Mutating a minibinder against the flagellar protein FlgN

The target was the flagellar protein FlgN from Alcaligenaceae.

Target sequence: MSTQSLQSCLNQAISVLESFNQTLSQENDLLLTTHDDSDLLAFTQKKNQFLAELETQHEACGRALSALGLENSHEGLVTAAESDAELATIVQRFFELAETAQHQNNQNGIIIQTYLEHNQQALQAITSMMQRSEQVYTAQGKTRPHKLQHSAIKA

Starting binder: MKKKKLKKLIKENKKVIKKRKKIKPEDGDLFSSIDNNIFAEIFLIASQGLLKEAYKILKEIIK

A model of the two together, with the target as the first chain:
Amino acid sequence: MSTQSLQSCLNQAISVLESFNQTLSQENDLLLTTHDDSDLLAFTQKKNQFLAELETQHEACGRALSALGLENSHEGLVTAAESDAELATIVQRFFELAETAQHQNNQNGIIIQTYLEHNQQALQAITSMMQRSEQVYTAQGKTRPHKLQHSAIKA
Amino acid sequence: MKKKKLKKLIKENKKVIKKRKKIKPEDGDLFSSIDNNIFAEIFLIASQGLLKEAYKILKEIIK
């Protein structure tokens, strides 16, 4: 019950993390190329499913660790693995996959944030073009080159 | 009317970026990091939609 239950949830978490890492790698490739919003949405939905599955296995591992008198933590897993060589191999594999997932997820997050910031810059540039066009038009009519219509004194 | 719509799009995009920055999770927690990126992708899709609409308005103005 104790170590067998822990092995079961860790093996399941490993399976989920293997699929998640493949998904993160595919997302990285998409983010580095031209993409459609529908492609991004598909990855968002897949990642949400993987997160739910990982949370399920995290809870199961927590119950198994609690049955051993251990915390649901990195240190709890290390302690559980100290007396069981097969469990130690499984725990090491889980840590490797989790670290890989964390690194790739962080890289993808930086790219996503960069796109968000670039989109804001592009929107600001469009506004500046609109203001320049308005200033050229109003300069012929002796109006103020002003960006705030509500604060302007109307002639 | 097109200028007013464009200002609204920029305001909405600022809200998107601001909400994204507020969801900065605890460092080192994989679950929070995954969840944060899921939200960031939703925000990115919204932001890309706003930008596409803004380009459409700009094209109509400059013909």

All structures and binding outcomes here were computed from models of the complex, and none were measured.

The first step, L6T/I34L, sent computed binding sharply down. In the starting binder, I34 of helix 2 lay against target F20 and L51, while L6 of helix 1 only grazed target T127 and M130. The mutant could not be placed reliably on the target. Leucine branches differently from isoleucine and may have fitted that hydrophobic site poorly, but the more polar threonine could also have been responsible. The starting design remained the parent sequence.

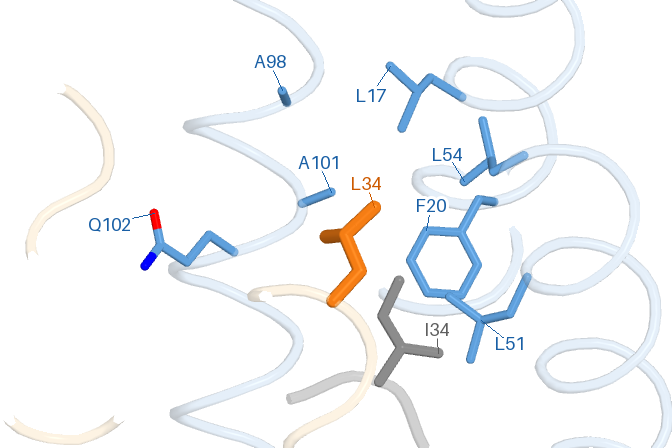
I34L near target F20, L51 and L54, with the old side chain in gray, the new one in orange and target residues in blue, as in all close-ups. The close-ups each come from a single predicted structure, whose polar contacts are dashed; the discussion ignores those that don't recur across predictions.

R20Q, in helix 1, left computed binding about the same. Glutamine rested against target Q113 just as arginine had, although hydrogen bonds from binder S33 to target N106 and from binder Q48 to target D37 disappeared. The positive charge at position 20 seemed dispensable, and the mutation was not kept.

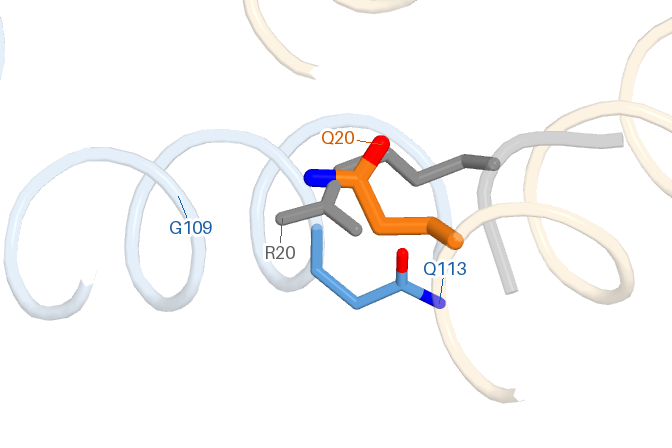
R20Q with target G109 and Q113.

The predicted effect of K3V/N13E, both in helix 1, was negative. Binder K3 had touched target M130 and formed a salt bridge with E134, and binder N13 had lain at the fringe of target Q120 and L123. Neither replacement held a consistent contact. Valine is short and uncharged, so the lost ion pair was a plausible cost, though the new glutamate may have contributed.

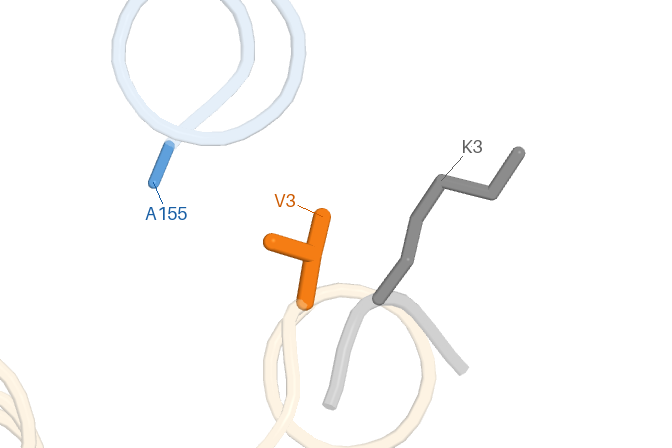
K3V with target A155.

With D29Y, computed binding went down. Binder D29 sat in the loop between the helices and only brushed target Q102, yet the tyrosine variant had no dependable binding pose. So faint a contact did not explain the result; the aspartate may have mattered more to the shape of the loop.

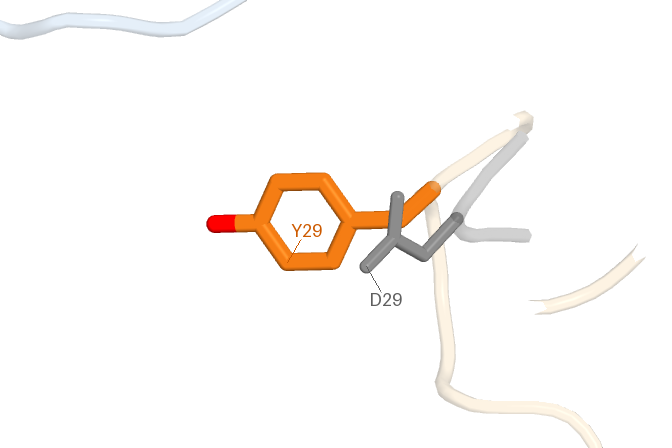
D29Y, with no target residue close enough to be drawn.

F31Y/N37V, both in helix 2, was computed to be favorable and became the parent sequence. Tyrosine kept the phenylalanine's contacts with target L51, L54 and H58, giving up the one with E55. Binder N37 had hydrogen-bonded to target N105, whereas valine lay against N105 and G109. Nearby, binder S33 exchanged side-chain hydrogen bonds to target N105 and N106 for one to Q102. Glycine leaves an open patch on a helix, which a nonpolar group may have covered well, but the gain could not be assigned to either mutation alone.

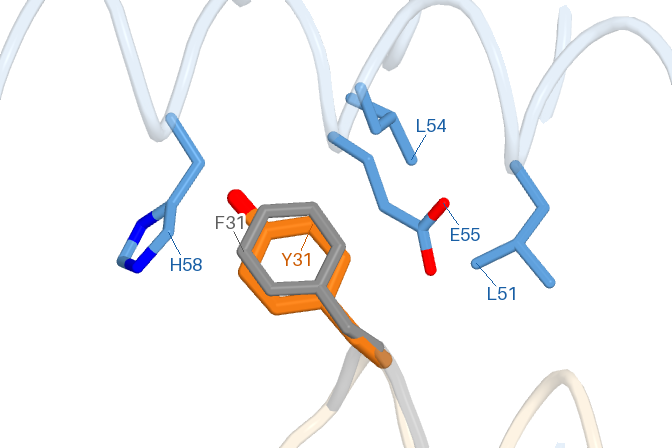
F31Y with target L51, L54, E55 and H58.

Computed binding fell with D27N/S47T. In the loop, the binder lost its faint contact with target Q102. In helix 2, threonine preserved the serine's hydrogen bond to target N119 and added contact with L116. However, binder I17 lost its own contact with that leucine, and the salt bridge from binder K3 to target E134 broke. The added methyl group may have disturbed its neighbors, or the loop may have missed its charge.

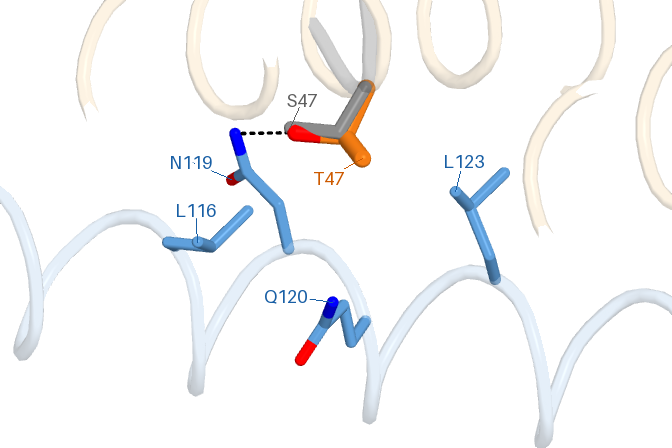
S47T with target L116, N119, Q120 and L123.

L30M/S47N had a strongly negative predicted effect. Binder L30, early in helix 2, had nestled against target A98, A101 and Q102, and binder S47 had hydrogen-bonded to target N119. The binder shifted, and neither new residue settled against the target. A branched leucine may have suited the shallow surface over the alanines better than a flexible methionine, although two separate attachment points had been altered at once.

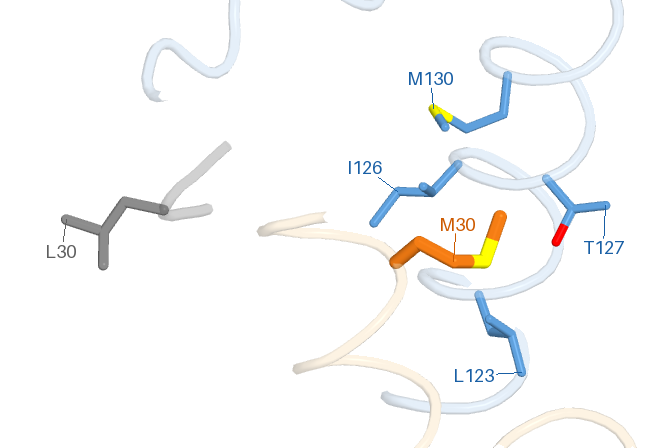
L30M, with the old binder laid onto the new pose, near target L123, I126, T127 and M130.

V37F/F43I/I62L raised computed binding and was carried into the parent sequence. All three positions were in helix 2. Phenylalanine covered target N105 and G109 as valine had, isoleucine kept the contact with target L116, and position 62 stayed clear of the target. The clearer gains came in helix 1, where binder L6, I10 and N13 picked up target M130, I126 and L123, respectively, while a few contacts elsewhere lapsed. The mutations may have seated the helices better, but their separate contributions were unknown.

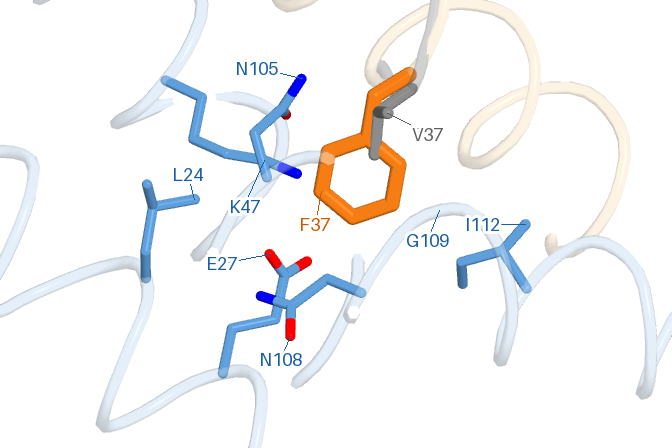
V37F with target residues including K47, N105, G109 and I112.

S47K/A54L, also in helix 2, was computed to be highly unfavorable. Binder S47 had supplied the hydrogen bond to target N119, while A54 had no lasting target contact in this parent sequence. No trustworthy complex emerged for the mutant. Both replacements added bulk, and lysine added charge, so crowding against the target or between the binder's own helices was a reasonable suspicion.

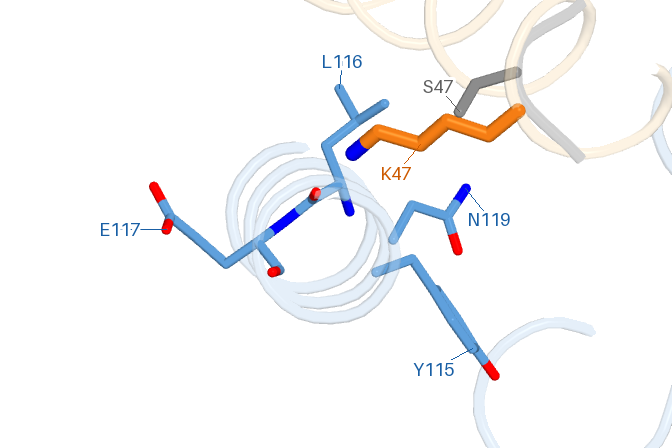
S47K, laid onto the earlier pose, with target Y115, L116, E117 and N119.

For R20G the predicted effect was positive, and the mutation joined the parent sequence. By this stage the arginine touched target L116, formed a salt bridge with E117 and hydrogen-bonded to Q120. Glycine gave all of that up and made a backbone hydrogen bond to target Q113. Binder I23 gained a backbone hydrogen bond to the same glutamine, binder K21 bonded to target Q120, and binder P25 met target N106. Removing the side chain probably let the end of helix 1 and the loop settle against the target. That would also fit the neutral result for glutamine, which was still fairly long.

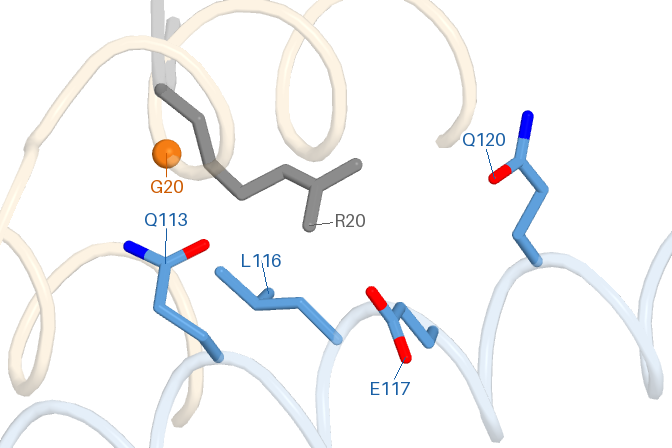
R20G with target Q113, L116, E117 and Q120.

Computed binding dropped steeply with N13D/Y31I/F37L. Binder N13 lost target L123 on becoming aspartate. Position 31 left target L51, L54 and H58 and ended up skimming M130, while position 37 moved from target G109 to N119, A122 and L123. These distant partners reflected a different binding pose altogether. Removing both aromatic rings may have loosened the original arrangement, and a charge beside a target leucine was unlikely to help.

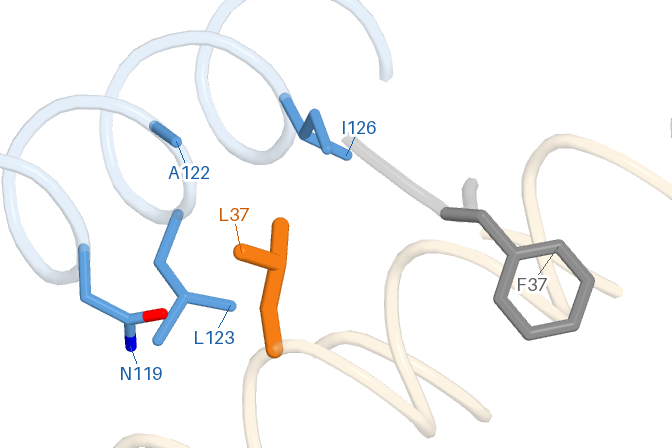
F37L, with the old binder laid onto the new pose, near target N119, A122, L123 and I126.

G20E/I38Y/E41D was computed to be very unfavorable, and the binder shifted. Glutamate at position 20 lost the backbone hydrogen bond to target Q113. In helix 2, I38 had fitted against target K47, N48 and L51, but tyrosine found no stable partner. Aspartate at position 41 retained the salt bridge to target K47 and stayed near the like-charged E27, yet lost the hydrogen bond to T44 and the contacts with L40 and I112. Keeping the charge did not keep the fit, although any of the three mutations could have driven the decline.

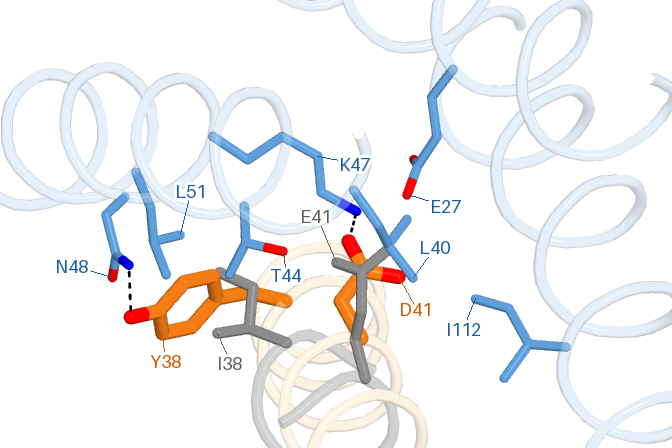
I38Y and E41D with target residues including E27, T44, K47, N48 and L51.

The predicted effect of L30E/I38F/E41F was also severely negative, with no reliable pose to inspect. In the parent sequence's pose, glutamate would have put a charge against target A98 and A101, and a ring would have replaced the compact binder I38 beside target K47 and N48. Phenylalanine at position 41 could neither pair with target K47 nor hydrogen-bond to T44. Each was a plausible cause.

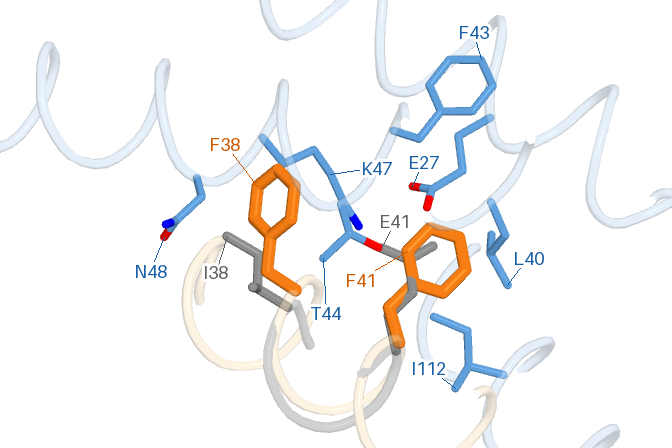
I38F and E41F, laid onto the earlier pose, with target residues including T44, K47 and N48.

P25K/E41S lowered computed binding. In the loop, proline had rested on target N106 and I110, which lysine hardly reached. Serine at position 41 still touched target T44, but lost the hydrogen bond to it, the salt bridge to K47 and the contacts with L40 and I112. It also removed a possible repulsion from target E27. Any such relief was apparently outweighed by the lost interactions, the loss of the rigid proline, or both.

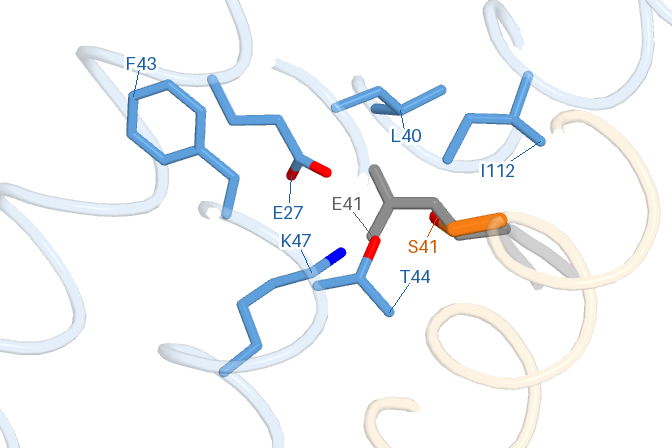
E41S with target E27, L40, F43, T44, K47 and I112.

With I23K/G28F/Y31K, computed binding went far down and the pose became uncertain. Binder I23 had bonded through its backbone to target Q113, G28 had lain just within reach of target Q102, and Y31 had covered target L51, L54 and H58. Lysine was probably a poor substitute for a ring on that largely nonpolar patch. The other two mutations may have reshaped the loop, since glycine allows turns that phenylalanine resists.

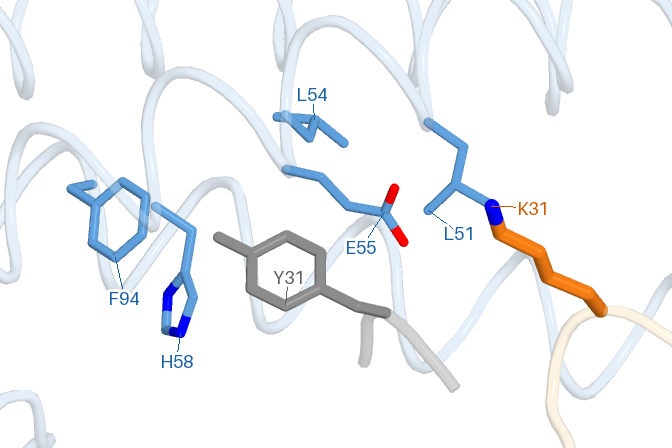
Y31K, laid onto the earlier pose, with target L51, L54, E55, H58 and F94.

D29H was computed to be roughly neutral and was not adopted. Histidine, like aspartate, made only glancing contact with target Q102, though binder P25 lost target N106 and binder S33 lost its hydrogen bond to Q102. This loop position therefore seemed to need no negative charge. Tyrosine, tried on an earlier parent sequence, may have been too large or too nonpolar.

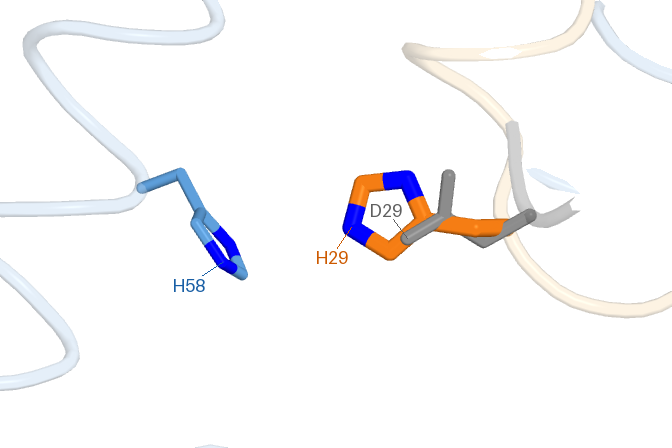
D29H with target H58.

L44D/I45L, in the middle of helix 2, caused a large fall in computed binding, and the binder could not be positioned with confidence. Binder L44 had lain against target I112, Y115 and L116, and I45 against target L40 and L41. Burying an aspartate among nonpolar side chains is costly, which made L44D the likelier cause, though the milder I45L was never tested alone.

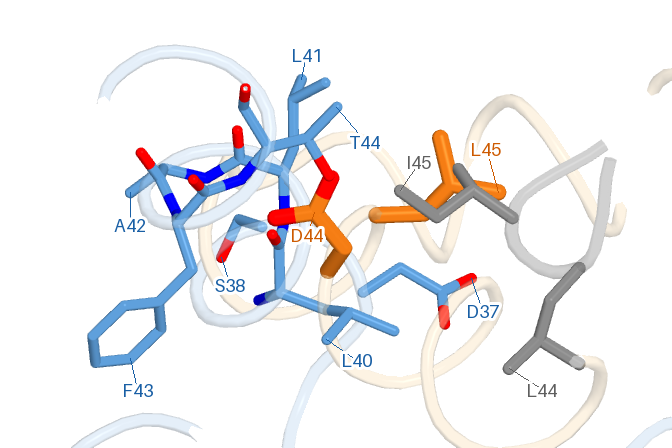
L44D and I45L, laid onto the earlier pose, with target residues including D37, L40, L41 and T44.

On its own, S47N was computed to be unfavorable. Asparagine kept the hydrogen bond to target N119 and added contact with L116. Other contacts rearranged: binder I17 lost target N119 and P25 lost target N106, while binder I10, K14 and Q48 gained partners. Every larger residue tried at position 47 appeared in a design with weaker predicted binding, suggesting that serine supplied the hydrogen bond without displacing its neighbors.

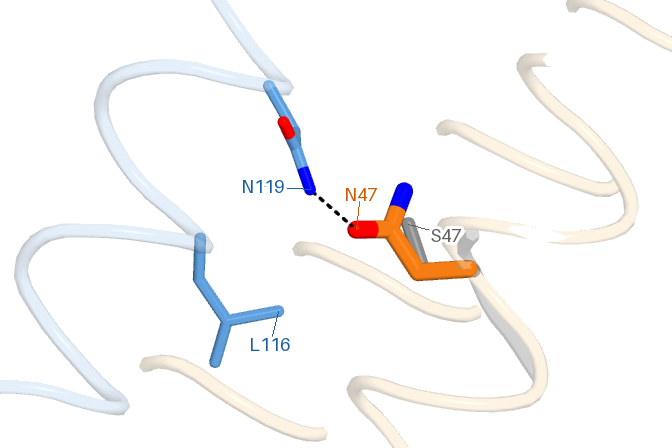
S47N with target L116 and N119.

The best design was the parent sequence established by R20G. It carried R20G/F31Y/N37F/F43I/I62L relative to the start, with much higher computed binding and a confidently predicted interface.

Final binder: MKKKKLKKLIKENKKVIKKGKKIKPEDGDLYSSIDNFIFAEIILIASQGLLKEAYKILKEILK

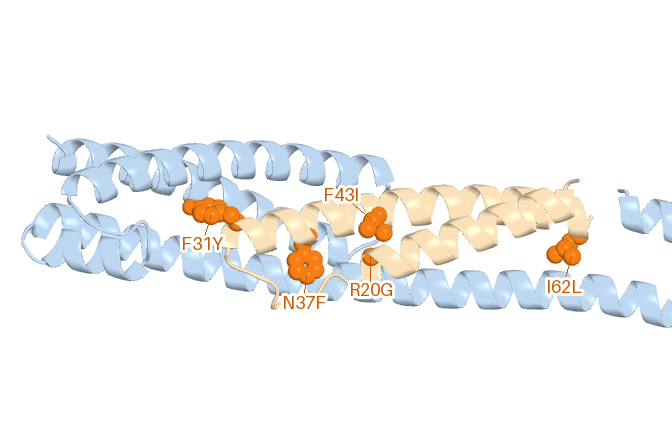
The final complex, with the target in pale blue, the binder in pale orange and side chains that differ from the start as orange spheres.

Against FlgN, the predictions favored a largely hydrophobic face on binder helix 2, though many positions were tested only in combination. Binder L30 sat over target A98 and A101, an aromatic residue at 31 over L51, L54 and H58, and I34 against F20 and L51. A nonpolar residue at binder position 37, finally phenylalanine, covered target G109, and a compact I38 lay beside target K47 and N48. Binder L44 and I45 met target L40, L41, I112, Y115 and L116. Farther along, binder L6, I10, L51, Y55 and L58 covered the target stretch from L123 to M130.

The favored polar contacts depended on size: a glutamate at binder position 41 long enough to engage both target T44 and K47, a small serine at 47 for target N119, and glycine at 20, with the nearby backbone bonding to target Q113. The predictions argued against charges at binder positions 30, 31 and 44, aromatic rings at 38, larger side chains at 47, and a shorter or nonpolar residue at 41.